Shaping a minibinder against a bacterial response regulator

The target is a response regulator from an actinomycete two-component system, and the sequence used here may cover just one domain of it. The binding site spans several helices and their neighbouring loops.

Target sequence: MAGFAAGDGDRLAGAGLTTREGEVLRLMARGPSDAEIAAELVLGVETVTTQVAGALAKTGSRNRTQAVVAAYSSGFVDPRFPVR

The starting binder, 93 residues long: SLEAELARLRAVYEDYKRNYKDFVENRDAAIERELEEYRRELAALPDEVSPEEAERELAEQRRALNRAADDIARIYKLRIEARKEQIEALEAQ

Folding the sequences together gives this model.
């Protein structure tokens, strides 16, 4: 069943996410703030804010919640990762 | 400094509370948007998926997305409580 299992990740791979945008989207799905994402990736907060905006645009998301749900729906992230 | 660390933790704590509220308020609409997209994908495969199979798949996907959303909400709550505990521990110093 091609494309039926949303776990193949190809849908979001075709969205044109940069490597950095993908990393930011994965961290967004785990719940950290932009400041915590910046610290984890060793980036400035304004850089993370730009990456968040890019990920939202490329996933067609109007807000962070839509992007997170889309990431889980597509299999881009695995919901089994617990809070650290 | 202790004061700087407390200020940072309090800001993160307030961000988590805001993110939790926004998630709870928006999750149902986001799930419905994803199901609408999935319905279109299934409709593009009429030779592979009957209407009855499509409805079963949509119902199963709805349950899976609701479970994921419940887990995400739980993660936000755990982060909120963890930061609250960190703040309280530093305040006791």
């Amino acid at each position: 069943m091609a494309g039926f299992a949303a776990g193949d990740g190809d849908r979001l791979a075709g969205a044109g996410l940069t490597t950095r945008e993908g990393e930011v989207l994965r961290l967004m799905a785990r719940g950290p703030s932009d400041a915590e994402i910046a610290a984890e990736l060793v980036l400035g907060v304004e850089t993370v804010t730009t990456q968040v905006a890019g990920a939202l645009a490329k996933t067609g998301s109007r807000n962070r919640t839509q992007a997170v749900v889309a990431a889980y729906s597509s299999g881009f992230v695995d919901p089994r990762f617990p809070v650290r | 400094s202790l004061e700087a660390e407390l200020a940072r933790l309090r800001a993160v704590y307030e961000d988590y509370k805001r993110n939790y509220k926004d998630f709870v308020e928006n999750r149902d609409a986001a799930i419905e948007r994803e199901l609408e997209e999935y319905r279109r994908e299934l409709a593009a495969l009429p030779d592979e998926v009957s209407p009855e199979e499509a409805e079963r798949e949509l119902a199963e996907q709805r349950r899976a997305l609701n479970r994921a959303a419940d887990d995400i909400a739980r993660i936000y709550k755990l982060r909120i409580e963890a930061r609250k505990e960190q703040i309280e521990a530093l305040e006791a110093q």

Two binder helices meet the target, touching one patch from R30 to E36 and another from T65 to S73. Each trial alters the best design so far, called the parent. All structures and binding effects described here are computed predictions, not measurements.

Trial 1 makes E37->A and is predicted to be harmless. Neither side chain at this position in the binder's first helix holds a steady target contact. Binder R79 loses its contacts with target R30 and V83 at no apparent cost. The parent stays.

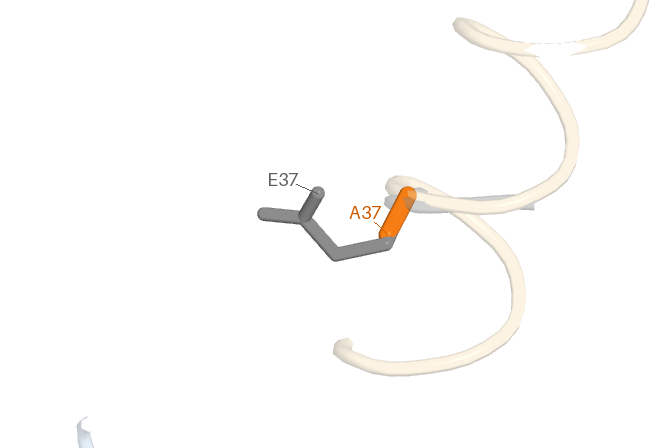
E37->A, with the old side chain gray and the new one orange; target residues, blue in close-ups, are too distant to appear. Only one of the repeated predictions is pictured each time, with dashes for its possible hydrogen bonds; the discussion ignores those that don't recur across predictions.

Trial 2 pairs A30->G with R79->N and comes out behind in the prediction. Binder A30 nestles against target T65, Q66 and V69, whereas glycine only grazes the last two. In the second helix, asparagine keeps R79's hydrogen bond to the target R30 backbone but gives up its packing against target G31, P32 and V83. Binder N19 and Y76 gain contacts, but lost packing at either substituted position may outweigh them. Both substitutions are dropped.

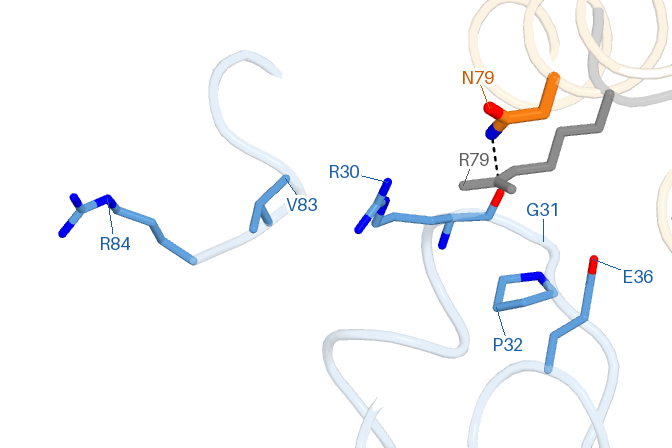
R79->N beside target R30, G31, P32, E36, V83 and R84.

Trial 3, L42->F with R83->K, is predicted to be neutral. The new phenylalanine reaches target F4, and lysine, still positive, preserves the salt bridge to target E36. Binder V12 and R79 each lose some packing, perhaps offsetting the added aromatic contact. The parent is unchanged.

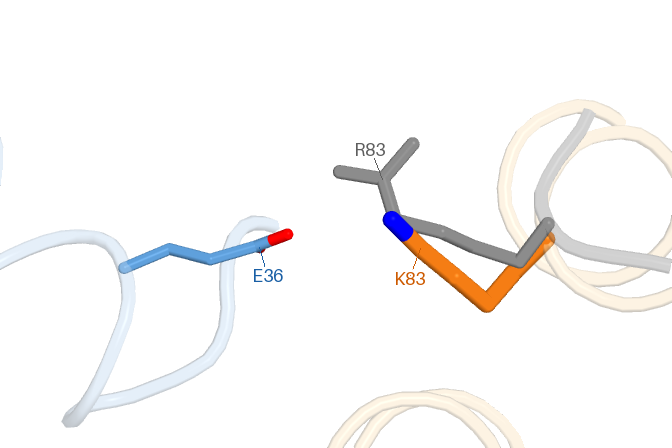
R83->K beside target E36.

Trial 4 makes N26->D, with no real change expected in binding. Aspartate is about the size of asparagine and rests against target T65 as before, which suggests that a negative charge is tolerated here. It is not carried forward.

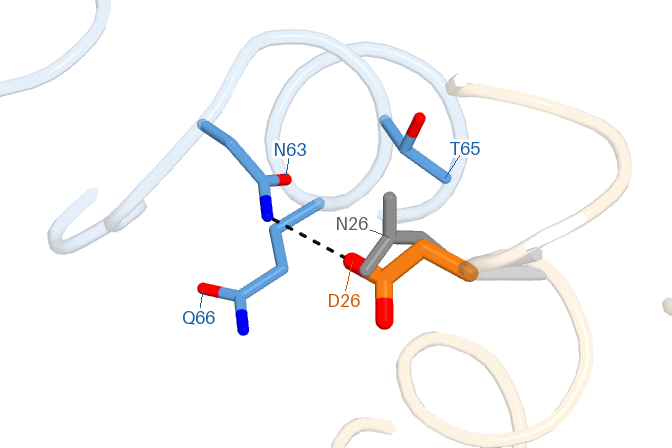
N26->D near target N63, T65 and Q66.

Trial 5 combines E34->R and R79->H for a predicted loss. Binder E34 forms a salt bridge with target R11, lies against V69, A70 and S73, and hydrogen bonds to S73. Arginine reverses the charge and keeps only the S73 contacts. Histidine at 79 retains the bond to the target R30 backbone but sheds the surrounding packing. Either substitution could be responsible, and neither is kept.

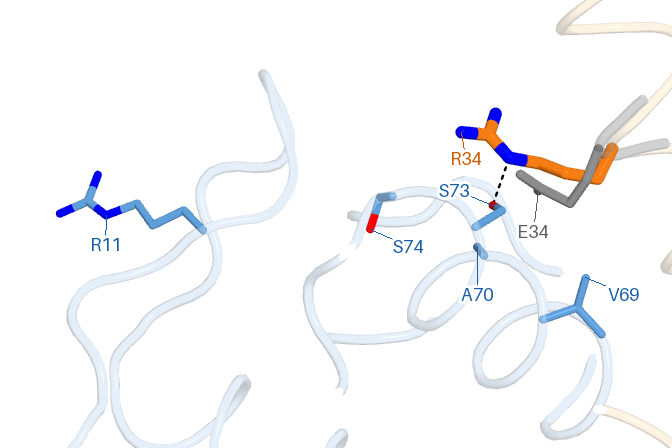
E34->R with target R11, V69, A70, S73 and S74.

Trial 6, N19->Q with R79->I, is expected to hurt badly. In the parent, N19 only brushes target R64, while R79 has both packing and a hydrogen bond that an isoleucine side chain cannot make. That makes position 79 the likelier cause, but the variant cannot be placed reliably on the target, so its contacts are unknown. The parent stands.

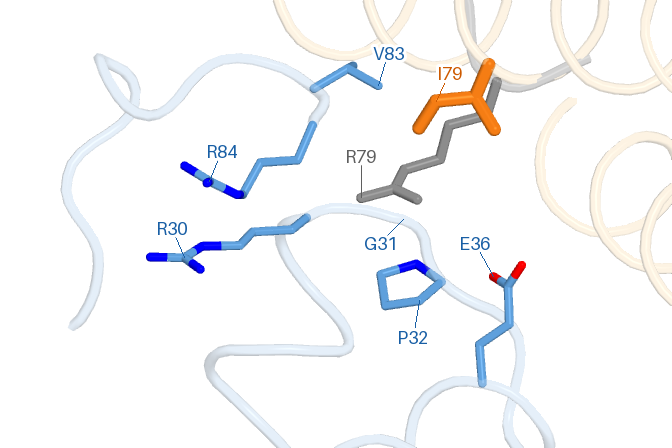
R79->I overlaid on the parent's pose, near target R30, G31, P32, E36 and V83.

Trial 7 makes I72->L and comes out ahead in the prediction. This second-helix residue trades contact with target Y72 for contact with target R30. Binder L65 now meets target Y72, and binder Q61 bonds to the target S73 backbone, though binder R79 leaves target V83. Leucine and isoleucine match in size but branch differently, so the benefit probably comes from shape. This design becomes the parent.

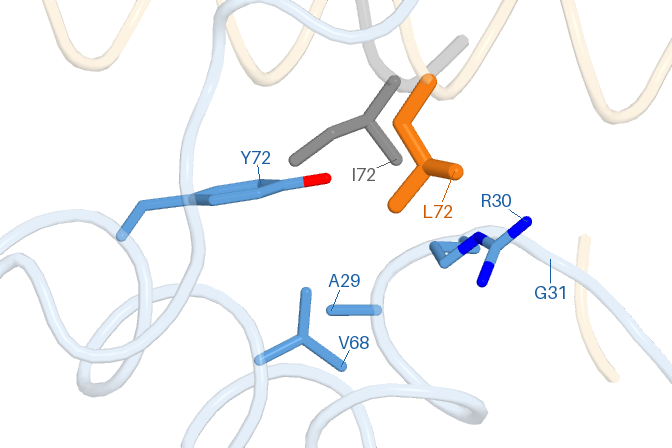
I72->L among target A29, R30, G31, V68 and Y72.

Trial 8 joins R33->N to R83->F and comes out level in the prediction. Binder R33 hydrogen bonds to target Q66 and the G60 backbone, while the shorter asparagine scarcely reaches Q66. Phenylalanine gives up the salt bridge to target E36. New contacts from binder D22 to target T65 and binder I31 to target V69 may compensate. Neither substitution is adopted.

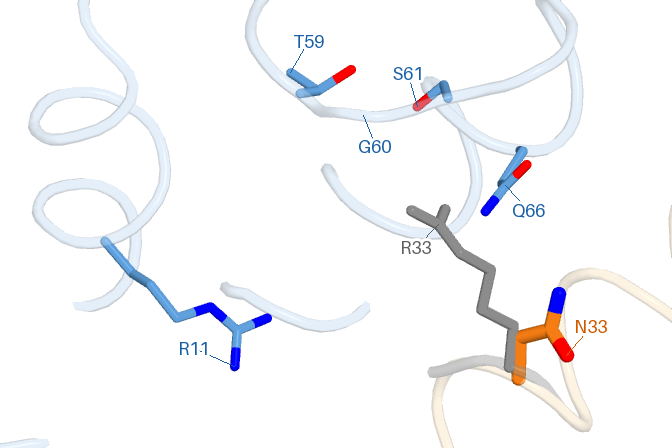
R33->N near target R11, T59, G60, S61 and Q66.

Trial 9, A30->T with D71->M, brings a large predicted loss. Binder D71 has no stable target contact, but A30 sits against target T65, Q66 and V69, where a branched threonine may not fit. The modelled complex is too uncertain to confirm this or to clear the methionine of blame. Both are discarded.

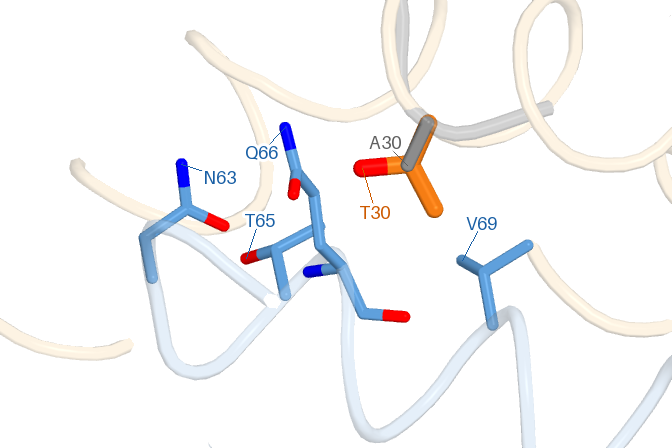
A30->T overlaid on the parent's pose, with target N63, T65, Q66 and V69.

Trial 10 makes A68->V and D71->Q, which together are predicted to be helpful. Alanine at binder position 68 touches target Y72, and the larger valine also reaches target P79 and F81. Glutamine at 71 meets F81 where aspartate had no steady partner, and binder L72 joins it, while binder I75 loses target V83. Better coverage of this hydrophobic patch by the second helix is a plausible explanation. Both substitutions enter the parent.

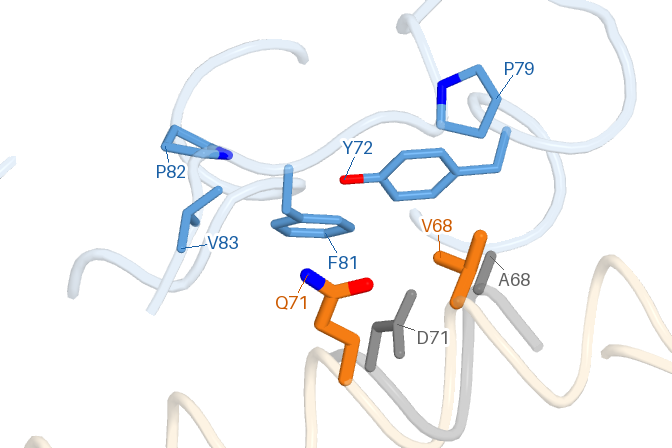
A68->V and D71->Q with target Y72, P79, F81, P82 and V83.

Trial 11, Y16->N with Q61->K, gives a predicted gain. Asparagine keeps tyrosine's hydrogen bond to target E36 without the ring's packing. In this parent Q61 only skims target S73, whereas lysine lies against it and bonds to both its side chain and backbone. That may explain the gain, which comes despite binder R33 nearing the likewise positive target R11, but neither substitution is tested alone. Both are carried forward.

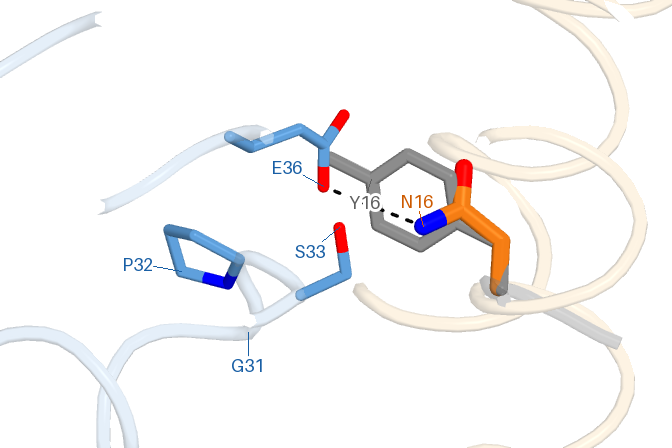
Y16->N beside target G31, P32, S33 and E36.

Trial 12 repeats E37->A on the current parent and is predicted to be harmless. The glutamate now has a glancing contact with target R11, which alanine lacks. Binder R33 moves clear of R11 and settles against target Q66, while binder N26 loses its hold on target N63. These shifts may cancel out, and the parent keeps E37.

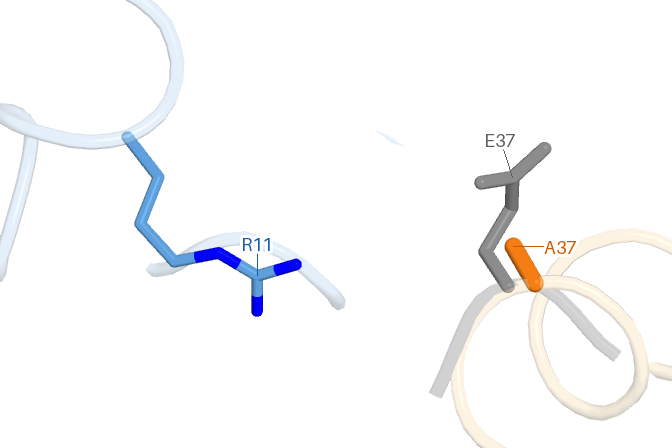
E37->A beside target R11.

Trial 13 combines A30->K and R79->H and falls far behind in the prediction. No dependable binding arrangement emerges. Lysine probably crowds the space that alanine fills against target T65, Q66 and V69. Histidine is also unlikely to reproduce R79's current contacts, which are packing against target G31 and P32 and a salt bridge to E36. The pair is dropped.

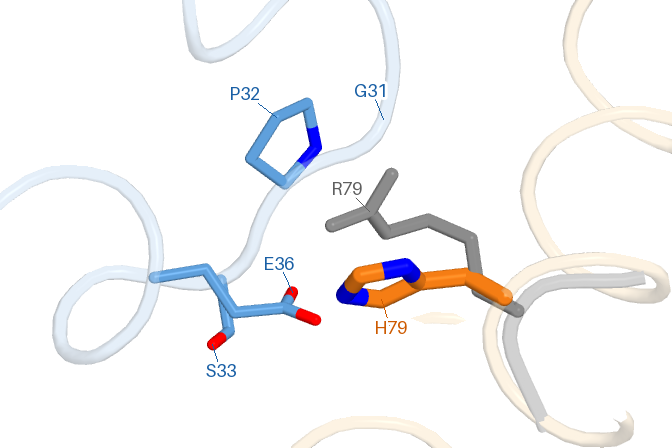
R79->H overlaid on the parent's pose, near target G31, P32, S33 and E36.

Trial 14, F23->L with E57->R, is expected to help. Phenylalanine's packing against target T65 gives way to a hydrogen bond from the leucine's backbone. Binder D22 gains a bond to the T65 backbone, while binder N16 loses its bond to target E36. The smaller side chain may let the first helix settle closer. Position 57 has no steady contact before or after, so the contacts cannot say what its charge reversal contributes. Both substitutions join the parent.

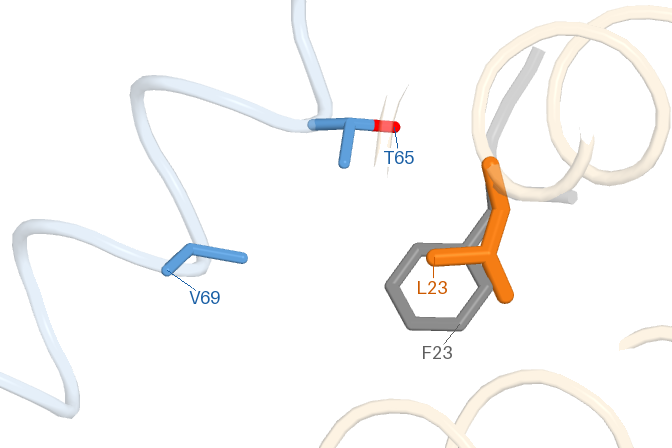
F23->L beside target T65 and V69.

Trial 15 pairs N16->T with R79->H and leaves predicted binding about the same. Position 16 is marginal with either side chain. Histidine loses the salt bridge to target E36 and only grazes G31, while binder R33 and L65 gain packing against target Q66 and Y72, respectively. Tolerance of histidine here points to A30->K as the main problem in trial 13, although the parents differ. Neither substitution is kept.

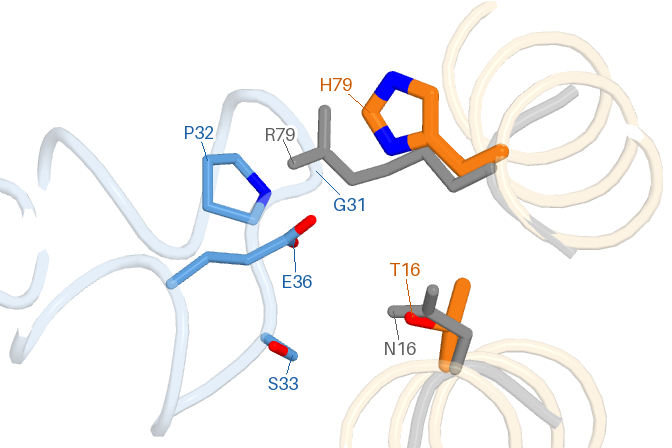
R79->H and N16->T with target G31, P32, S33 and E36.

Trial 16, R33->Q with R83->Y, is predicted to be neutral. Glutamine removes a positive charge near target R11 and swaps a hydrogen bond to the target G60 backbone for one to Q66. Tyrosine replaces the salt bridge to target E36 with a hydrogen bond and packing. These look like roughly even trades, and the parent stays.

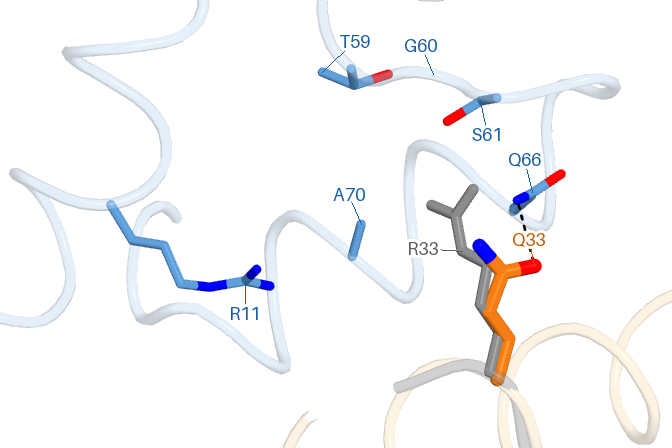
R33->Q among target R11, T59, G60, S61, Q66 and A70.

The best design overall is the one from trial 14, which comes out far ahead of the start in the prediction and has a confidently modelled interface. It carries Y16->N, F23->L, E57->R, Q61->K, A68->V, D71->Q and I72->L.

Final sequence: SLEAELARLRAVYEDNKRNYKDLVENRDAAIERELEEYRRELAALPDEVSPEEAERRLAEKRRALNRVADQLARIYKLRIEARKEQIEALEAQ

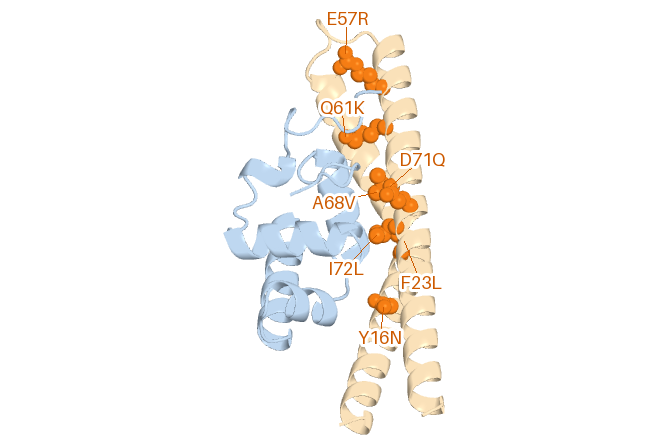
The whole final complex, with the target pale blue, the binder pale orange and side chains that differ from the start as orange spheres.

Against this target, the predictions favor a first helix lying close to target T65, held there by binder D22, L23 and N26. They favor alanine at binder position 30, against target T65, Q66 and V69, and glutamate at 34, linking target R11 and S73. On the second helix, they favor lysine at 61 to hydrogen bond with target S73, and medium-sized hydrophobic side chains at 65, 68 and 72, with glutamine at 71, around target V69, Y72 and F81. Of the retained substitutions, only I72->L shows its predicted benefit in isolation.

Binder R79 and R83 complement target E36, though position 83 accepts several side chains, as does 33, and position 37 can do without its glutamate. Arginine is the safer choice at 79, since most variants replacing it fall behind, but histidine is tolerated in one setting. The predictions argue against glycine, threonine or lysine at 30, arginine at 34, and isoleucine or asparagine at 79, with the caution that each appears only alongside a second substitution.